The target is a bacterial four helix bundle protein.

Target sequence: MDGKKKFIPLKELEVYQLSRQLSKIAWKIYSRLSYQEKKTWGDQMLESIDSVGANIAEGYGRYHYLEKMRFYFISRASLSEGKEHWLDLGLERGQVSQEEWDQICLIHKPLQVKLNNMISKTYESKKGGGNERS

Starting minibinder sequence: MTPEERLAMLQAELDALLKAIKKQTAKTIADVMDAVINNEGRLPSNEEVDRMQAKVNRMRREAEKIASQILDTQKEIAQ

A model of the two together, with the target as the first chain:
Amino acid sequence: MDGKKKFIPLKELEVYQLSRQLSKIAWKIYSRLSYQEKKTWGDQMLESIDSVGANIAEGYGRYHYLEKMRFYFISRASLSEGKEHWLDLGLERGQVSQEEWDQICLIHKPLQVKLNNMISKTYESKKGGGNERS
Amino acid sequence: MTPEERLAMLQAELDALLKAIKKQTAKTIADVMDAVINNEGRLPSNEEVDRMQAKVNRMRREAEKIASQILDTQKEIAQ
Repeated sequence: MDGKKKFIPLKELEVYQLSRQLSKIAWKIYSRLSYQEKKTWGDQMLESIDSVGANIAEGYGRYHYLEKMRFYFISRASLSEGKEHWLDLGLERGQVSQEEWDQICLIHKPLQVKLNNMISKTYESKKGGGNERS
Repeated sequence: MTPEERLAMLQAELDALLKAIKKQTAKTIADVMDAVINNEGRLPSNEEVDRMQAKVNRMRREAEKIASQILDTQKEIAQ
């Protein structure tokens, strides 16, 4: 049992944990929105932010590296849409407080880096053994 | 056209544009994956991905304009 082949469960994956932290903040914002705020902004904000973790999970469960990368690229696009467009717009319009924005940025920085690293490592590890020689 | 009717029309326009943005984003992801497959030596650069996103970004700016019109119309109704 101990010392045998172990994998990192999805919920222990740091990139996934960061995406869930971002989703918790997005939900707190969403929950206080009026109906019209949800229809013009909130629904898209929440969907894009929740898609970050969902697509990490999808990619993590795939066997083939190109399938993994496709979901990770979708996750990266969703993160950009949700944080750089919808949440930034929400800050401009007063739907997101400066304090919430600061928390979002603290999570987003490492999340973006780790997601990009996961894409690169997936590509290089399946492309060949070149990294092992270096 | 009443403000209520204008609001409904603008919401429909926004919904349609948001669906088109999702479709364009999916196309951009497909283009990125094609670049990965065809550029076996490296991943696309950030600049290349940014260029691939240009149409999506333009469509998002259009969505912002429609959302602003919706908010202005809501203020008219609330008065």

All structures and binding effects described here were computed, and none was observed in an experiment.

## Mutant 1: L7Y

The binder swap L7Y ranked lower than the starting design, which remained the baseline. In helix 1, L7 had only grazed the target's Q36. The mutant could not be placed reliably on the target, and so light a contact does not explain the loss.

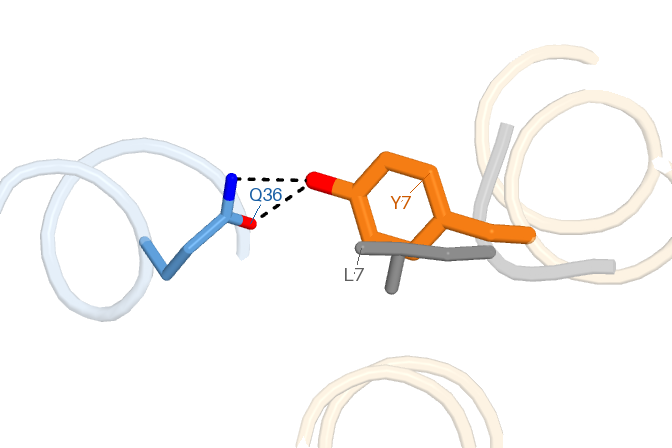
L7Y near the target's Q36, with the old side chain gray, the new one orange and target residues blue. Here and below, any dashes link polar atoms that lie close in one sampled model; some don't hold up in repeat predictions, and the text doesn't count them.

## Mutant 2: I29N

I29N, in helix 1, was predicted to diminish binding sharply and was dropped. I29 had rested against the target's F73 and I74, whereas the mutant had no dependable binding geometry. A polar amide probably suited this hydrophobic patch poorly.

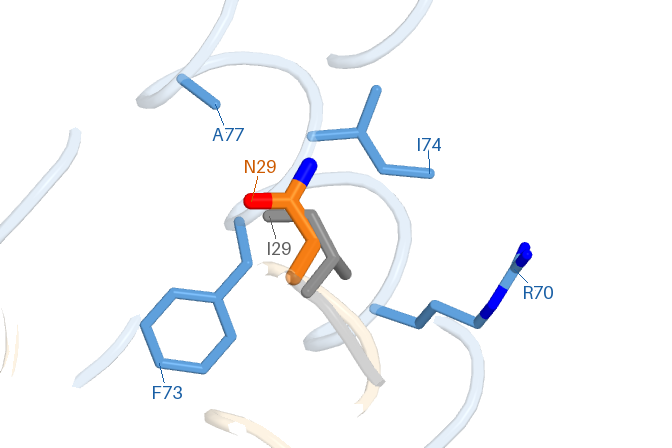
I29N overlaid on the baseline pose, with the target's R70, F73, I74 and A77.

## Mutant 3: K22S, G41Y, R60K

Together, K22S, G41Y and R60K ranked far lower, so the baseline stood. K22 in helix 1 and R60 in helix 2 had formed salt bridges with the target's E47 and E81, respectively, while loop residue G41 had brushed its Y123. The new pose was uncertain. Losing the charge at 22 or the flexibility of glycine might have hurt, but no swap was tested alone.

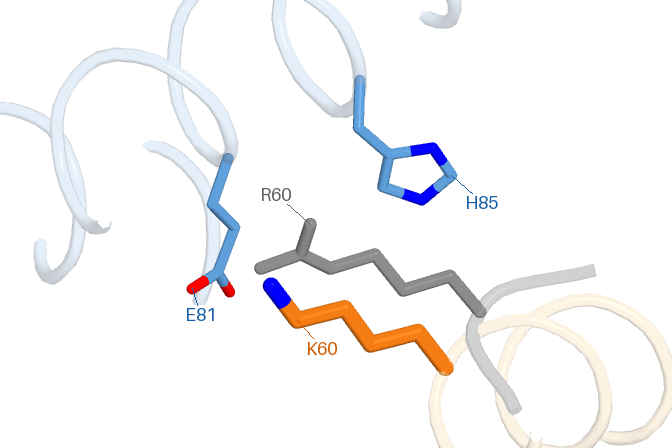
R60K beside the target's E81 and H85.

## Mutant 4: Q74H

Q74H, late in helix 2, was expected to enhance affinity greatly and became the baseline. Both glutamine and histidine lay against the target's Q36, and the binder's L71 gained a contact with the target's T40. This end of the helix may have settled more snugly, though that hardly accounts for so large a gain.

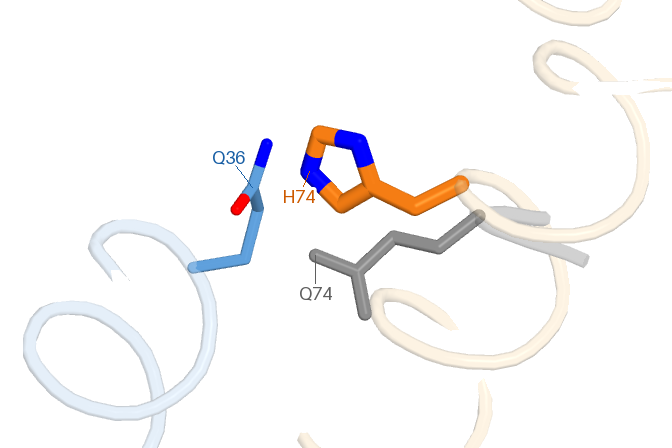
Q74H next to the target's Q36.

## Mutant 5: N57R

With N57R in helix 2, the design was much less likely to bind, by the model, and was set aside. Neither side chain held a steady target contact. Elsewhere, the binder's I70 gained contact with the target's Q36, but the target's R76 lost its backbone hydrogen bond with binder N46, its packing with V49 and its salt bridge with D50. The damage therefore seemed indirect.

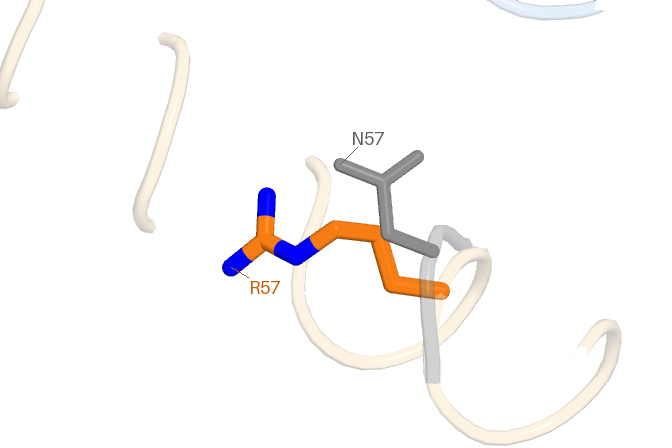
N57R, with no target residue near enough to be drawn.

## Mutant 6: V49A

V49A was expected to reduce affinity severely and was not kept. From helix 2, V49 had nestled against the target's F73 and R76. The mutant's placement was unreliable, plausibly because alanine was too small to fill that space.

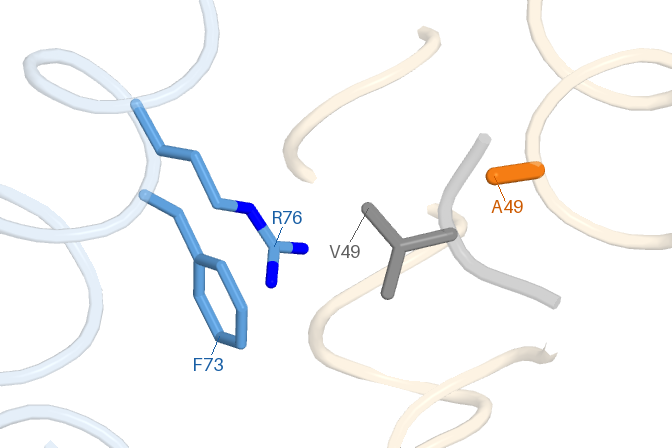
V49A with the target's F73 and R76.

## Mutant 7: D50L, Q53R

The helix 2 pair D50L and Q53R ranked far below the baseline and was discarded. D50 had formed a salt bridge with the target's R76, and Q53 had skimmed R76 and A77. No trustworthy complex emerged. Removing an acid while adding a positive charge near the target's arginine probably worsened the electrostatics, though either swap could have been responsible.

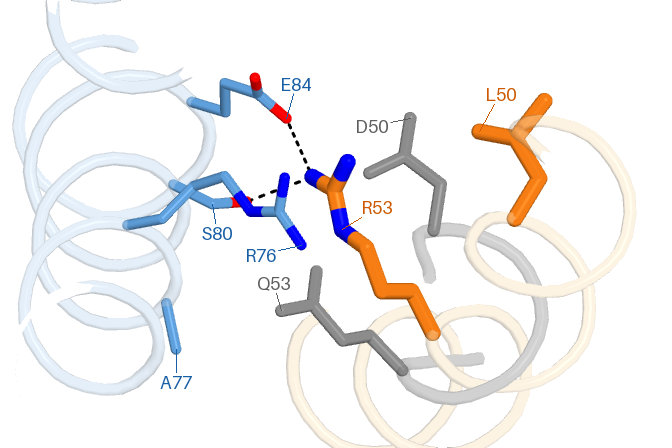
D50L and Q53R among the target's R76, A77, S80 and E84.

## Mutant 8: E40K, L43Y

The loop swaps E40K and L43Y were predicted to diminish binding greatly, leaving the baseline in place. E40 had no lasting partner on the target, whereas L43 had sat against its I119, S120 and Y123. Tyrosine may have been too bulky there, but the pose was unresolved and the charge reversal could also have contributed.

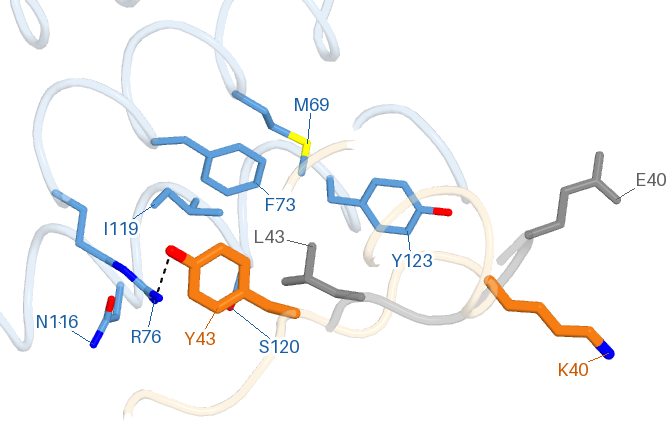
E40K and L43Y, with target residues including I119, S120 and Y123.

## Mutant 9: N46S, I70E

Combining N46S and I70E in helix 2 made binding far less likely, by the model, and neither was retained. N46 had made a backbone hydrogen bond with the target's R76 and touched its N116, while I70 had leaned on its T40. The mutant could not be positioned with confidence. Either shortening residue 46 or putting a charge at a nonpolar contact could have been costly.

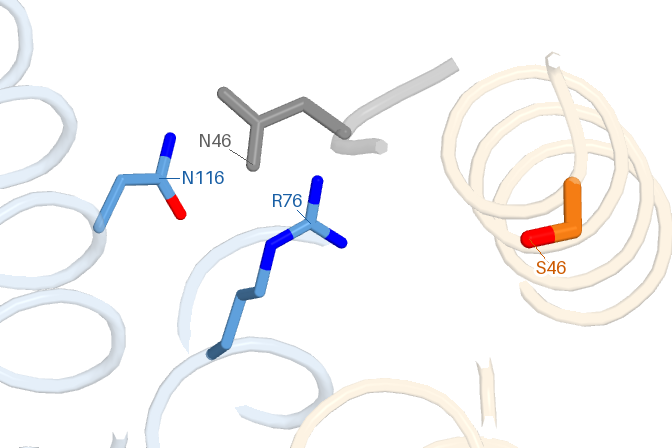
N46S superimposed on the baseline pose, beside the target's R76 and N116.

## Mutant 10: N57R, R60L, E64T

N57R, R60L and E64T, all in helix 2, were together predicted to boost binding and joined H74 in the baseline. Position 60 gave up its salt bridge with the target's E81, but leucine still lay against E81 and H85, reached W86 and made a backbone hydrogen bond with H85. T64 kept glutamate's hydrogen bond to the target's H85 and its contact with L89. The binder's K22 gained a hydrogen bond to target Q44, and its N46 gained packing against target R76.

A nonpolar side chain may have suited the target's aromatic rings, although no swap can take sole credit. R57, harmful alone, still had no steady partner, which suggests that its effect depended on its neighbours.

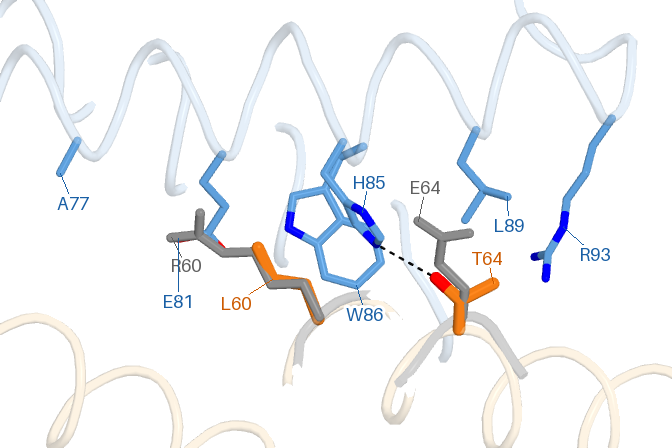
R60L and E64T, with target residues including E81, H85, W86 and L89.

## Mutant 11: S68F

S68F, in helix 2, ranked about level with the baseline and was not adopted. Serine's hydrogen bond to the target's R93 gave way to phenylalanine packing against L89, E92 and R93. Among other shifts, the binder's L71 gained contacts while its K22 and L60 lost hydrogen bonds. The gains and losses apparently cancelled.

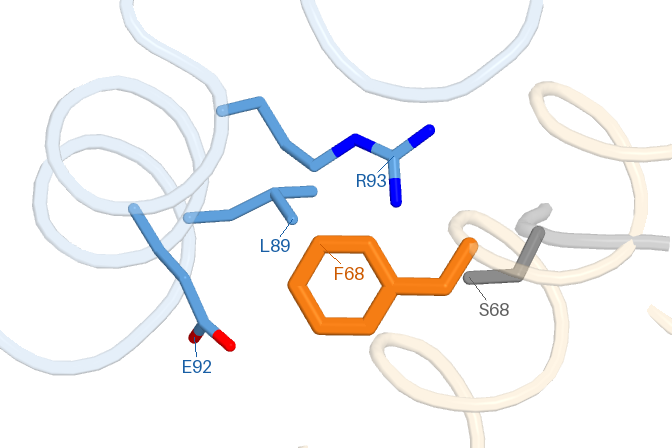
S68F beside the target's L89, E92 and R93.

## Mutant 12: H74Q

The reversal H74Q was expected to leave affinity essentially unchanged, so H74 stayed. Both residues touched the target's Q36 and hydrogen bonded to it, with only minor packing shifts elsewhere. Histidine's earlier advantage thus seemed to depend on the rest of the sequence.

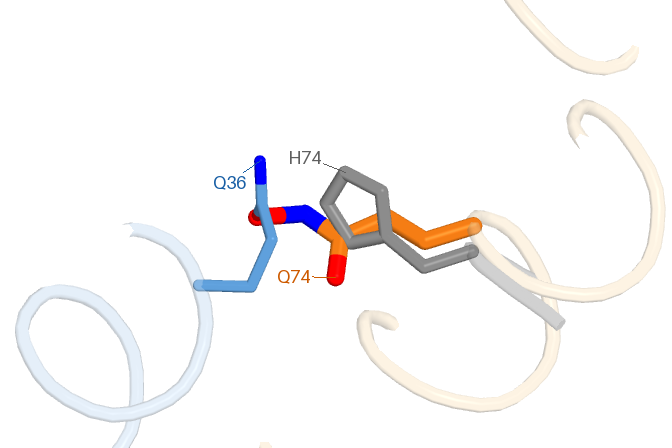
H74Q next to the target's Q36.

## Mutant 13: I29K, V32W, L43Y

The mutant carrying I29K, V32W and L43Y ranked far lower and was abandoned. In helix 1, I29 and V32 had both covered the target's F73, while L43 in the loop had met its S120 and Y123. No reliable arrangement replaced these contacts. Charge and extra bulk probably fitted this largely nonpolar surface badly, in line with mutants 2 and 8, though the effects could not be separated.

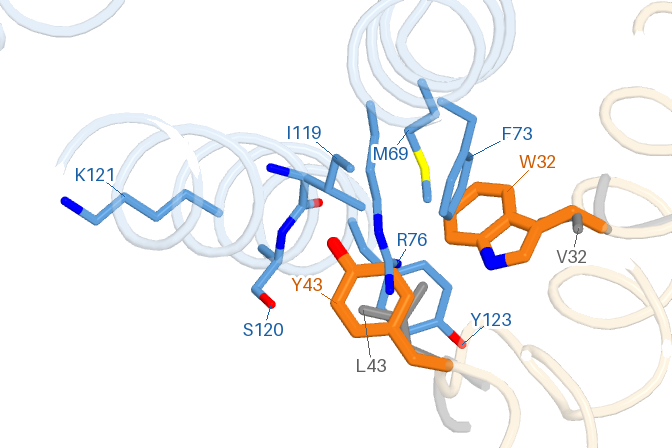
V32W and L43Y overlaid on the baseline pose, with target residues including M69, F73, S120 and Y123.

## Mutant 14: A30D, T64E, H74L

With A30D, T64E and H74L, the design was about as likely to bind, by the model, and the baseline held. In helix 1, D30 turned a faint contact with the target's R70 into a salt bridge. E64, however, lacked threonine's hydrogen bond to the target's H85 and sat near the like charge of its E92. L74 preserved the contact with target Q36. The changes at 30 and 64 may have offset each other.

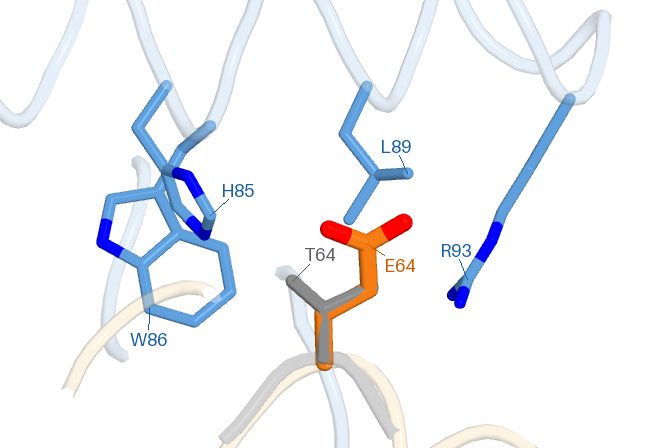
T64E among the target's H85, W86, L89 and R93.

## Mutant 15: E40P, Q53F

E40P and Q53F were expected to enhance affinity, and both entered the baseline. Where Q53 had scarcely reached the target's A77, F53 pressed against it. P40 lightly met the target's Y123, whereas E40 had lacked a steady partner. Other contacts shifted, with binder A63 reaching target W86 and binder K22 losing its hydrogen bond to target Q44. The ring may have covered the small, nonpolar A77, and proline may have stiffened the loop, but neither swap was isolated.

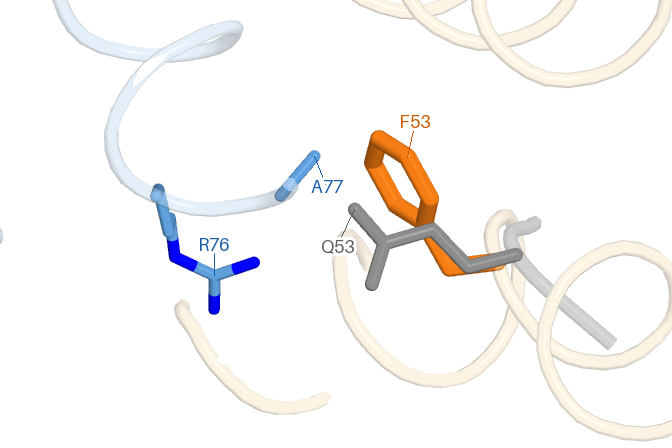
Q53F beside the target's R76 and A77.

## Mutant 16: L43M, R61S

L43M and R61S left predicted binding about the same and were not carried forward. In the loop, M43 kept leucine's contact with the target's Y123 and exchanged S120 for M69 and I119, suggesting that a flexible hydrophobic chain was an adequate substitute. In helix 2, residue 61 only grazed the target's H85 in either form.

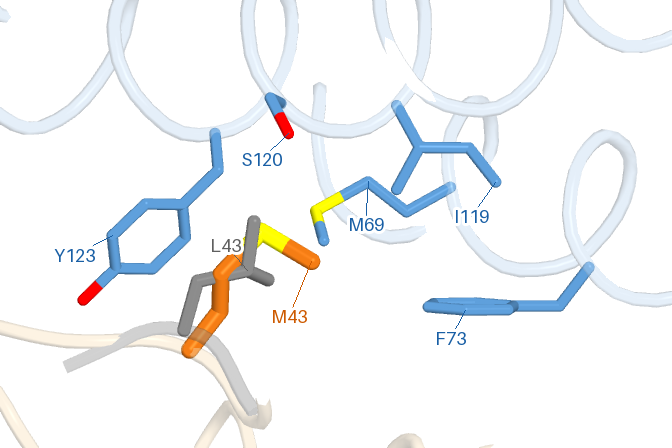
L43M with the target's M69, F73, I119, S120 and Y123.

## Mutant 17: R57K, L60F

The helix 2 swaps R57K and L60F ranked on a par with the baseline, which was retained. R57 had by now come to rest on the target's H85, and K57 instead formed a salt bridge with its E84. F60 kept leucine's contacts with target E81 and H85 and added W86, but the binder's A63 lost W86. Contacts seemed to have been traded with no net benefit.

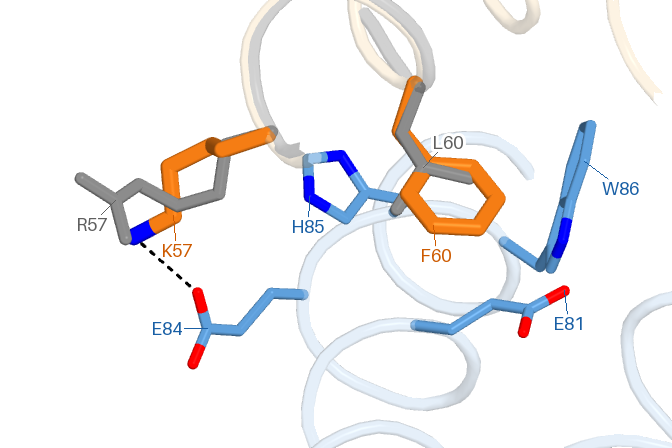
R57K and L60F among the target's E81, E84, H85 and W86.

## The best design and its lessons

Mutant 15 was the best overall and ranked far above the start, with a confidently modelled interface. It carried E40P, Q53F, N57R, R60L, E64T and Q74H.

Final sequence: MTPEERLAMLQAELDALLKAIKKQTAKTIADVMDAVINNPGRLPSNEEVDRMFAKVRRMLREATKIASQILDTHKEIAQ

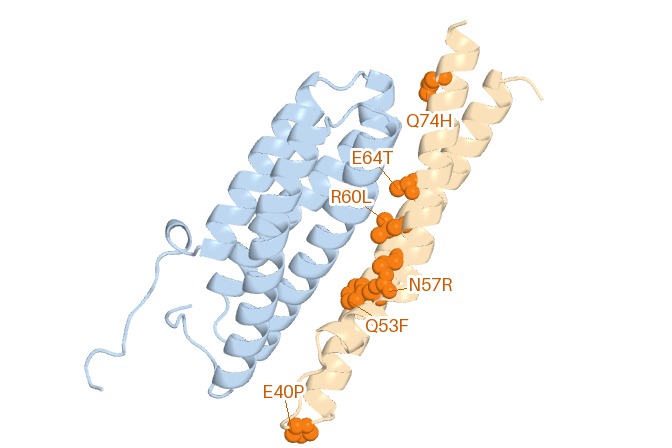
The final complex, with the target pale blue, the binder pale orange and side chains that differ from the start as orange spheres.

The predictions favored medium-sized hydrophobic side chains at binder positions 29, 32 and 49, around the target's F73, and leucine or methionine at 43, against its Y123. The binder's M33, V36 and I37 extended this surface but were never varied. The predictions also favored keeping binder N46, V49 and D50 around the target's R76, with D50 supplying the opposite charge.

Further along helix 2, the preferred combination had phenylalanine at 53 over the target's A77, leucine or phenylalanine at 60 near its H85, and threonine at 64. Histidine at 74 helped early, but glutamine later served equally well.

The predictions argued against polar or charged residues at 29, a smaller residue at 49 and R57 introduced alone. They also disfavored combinations that put tyrosine at 43 or removed the acid at 50. Added salt bridges and packing brought no predicted gain in several mutants that gave up other contacts in exchange.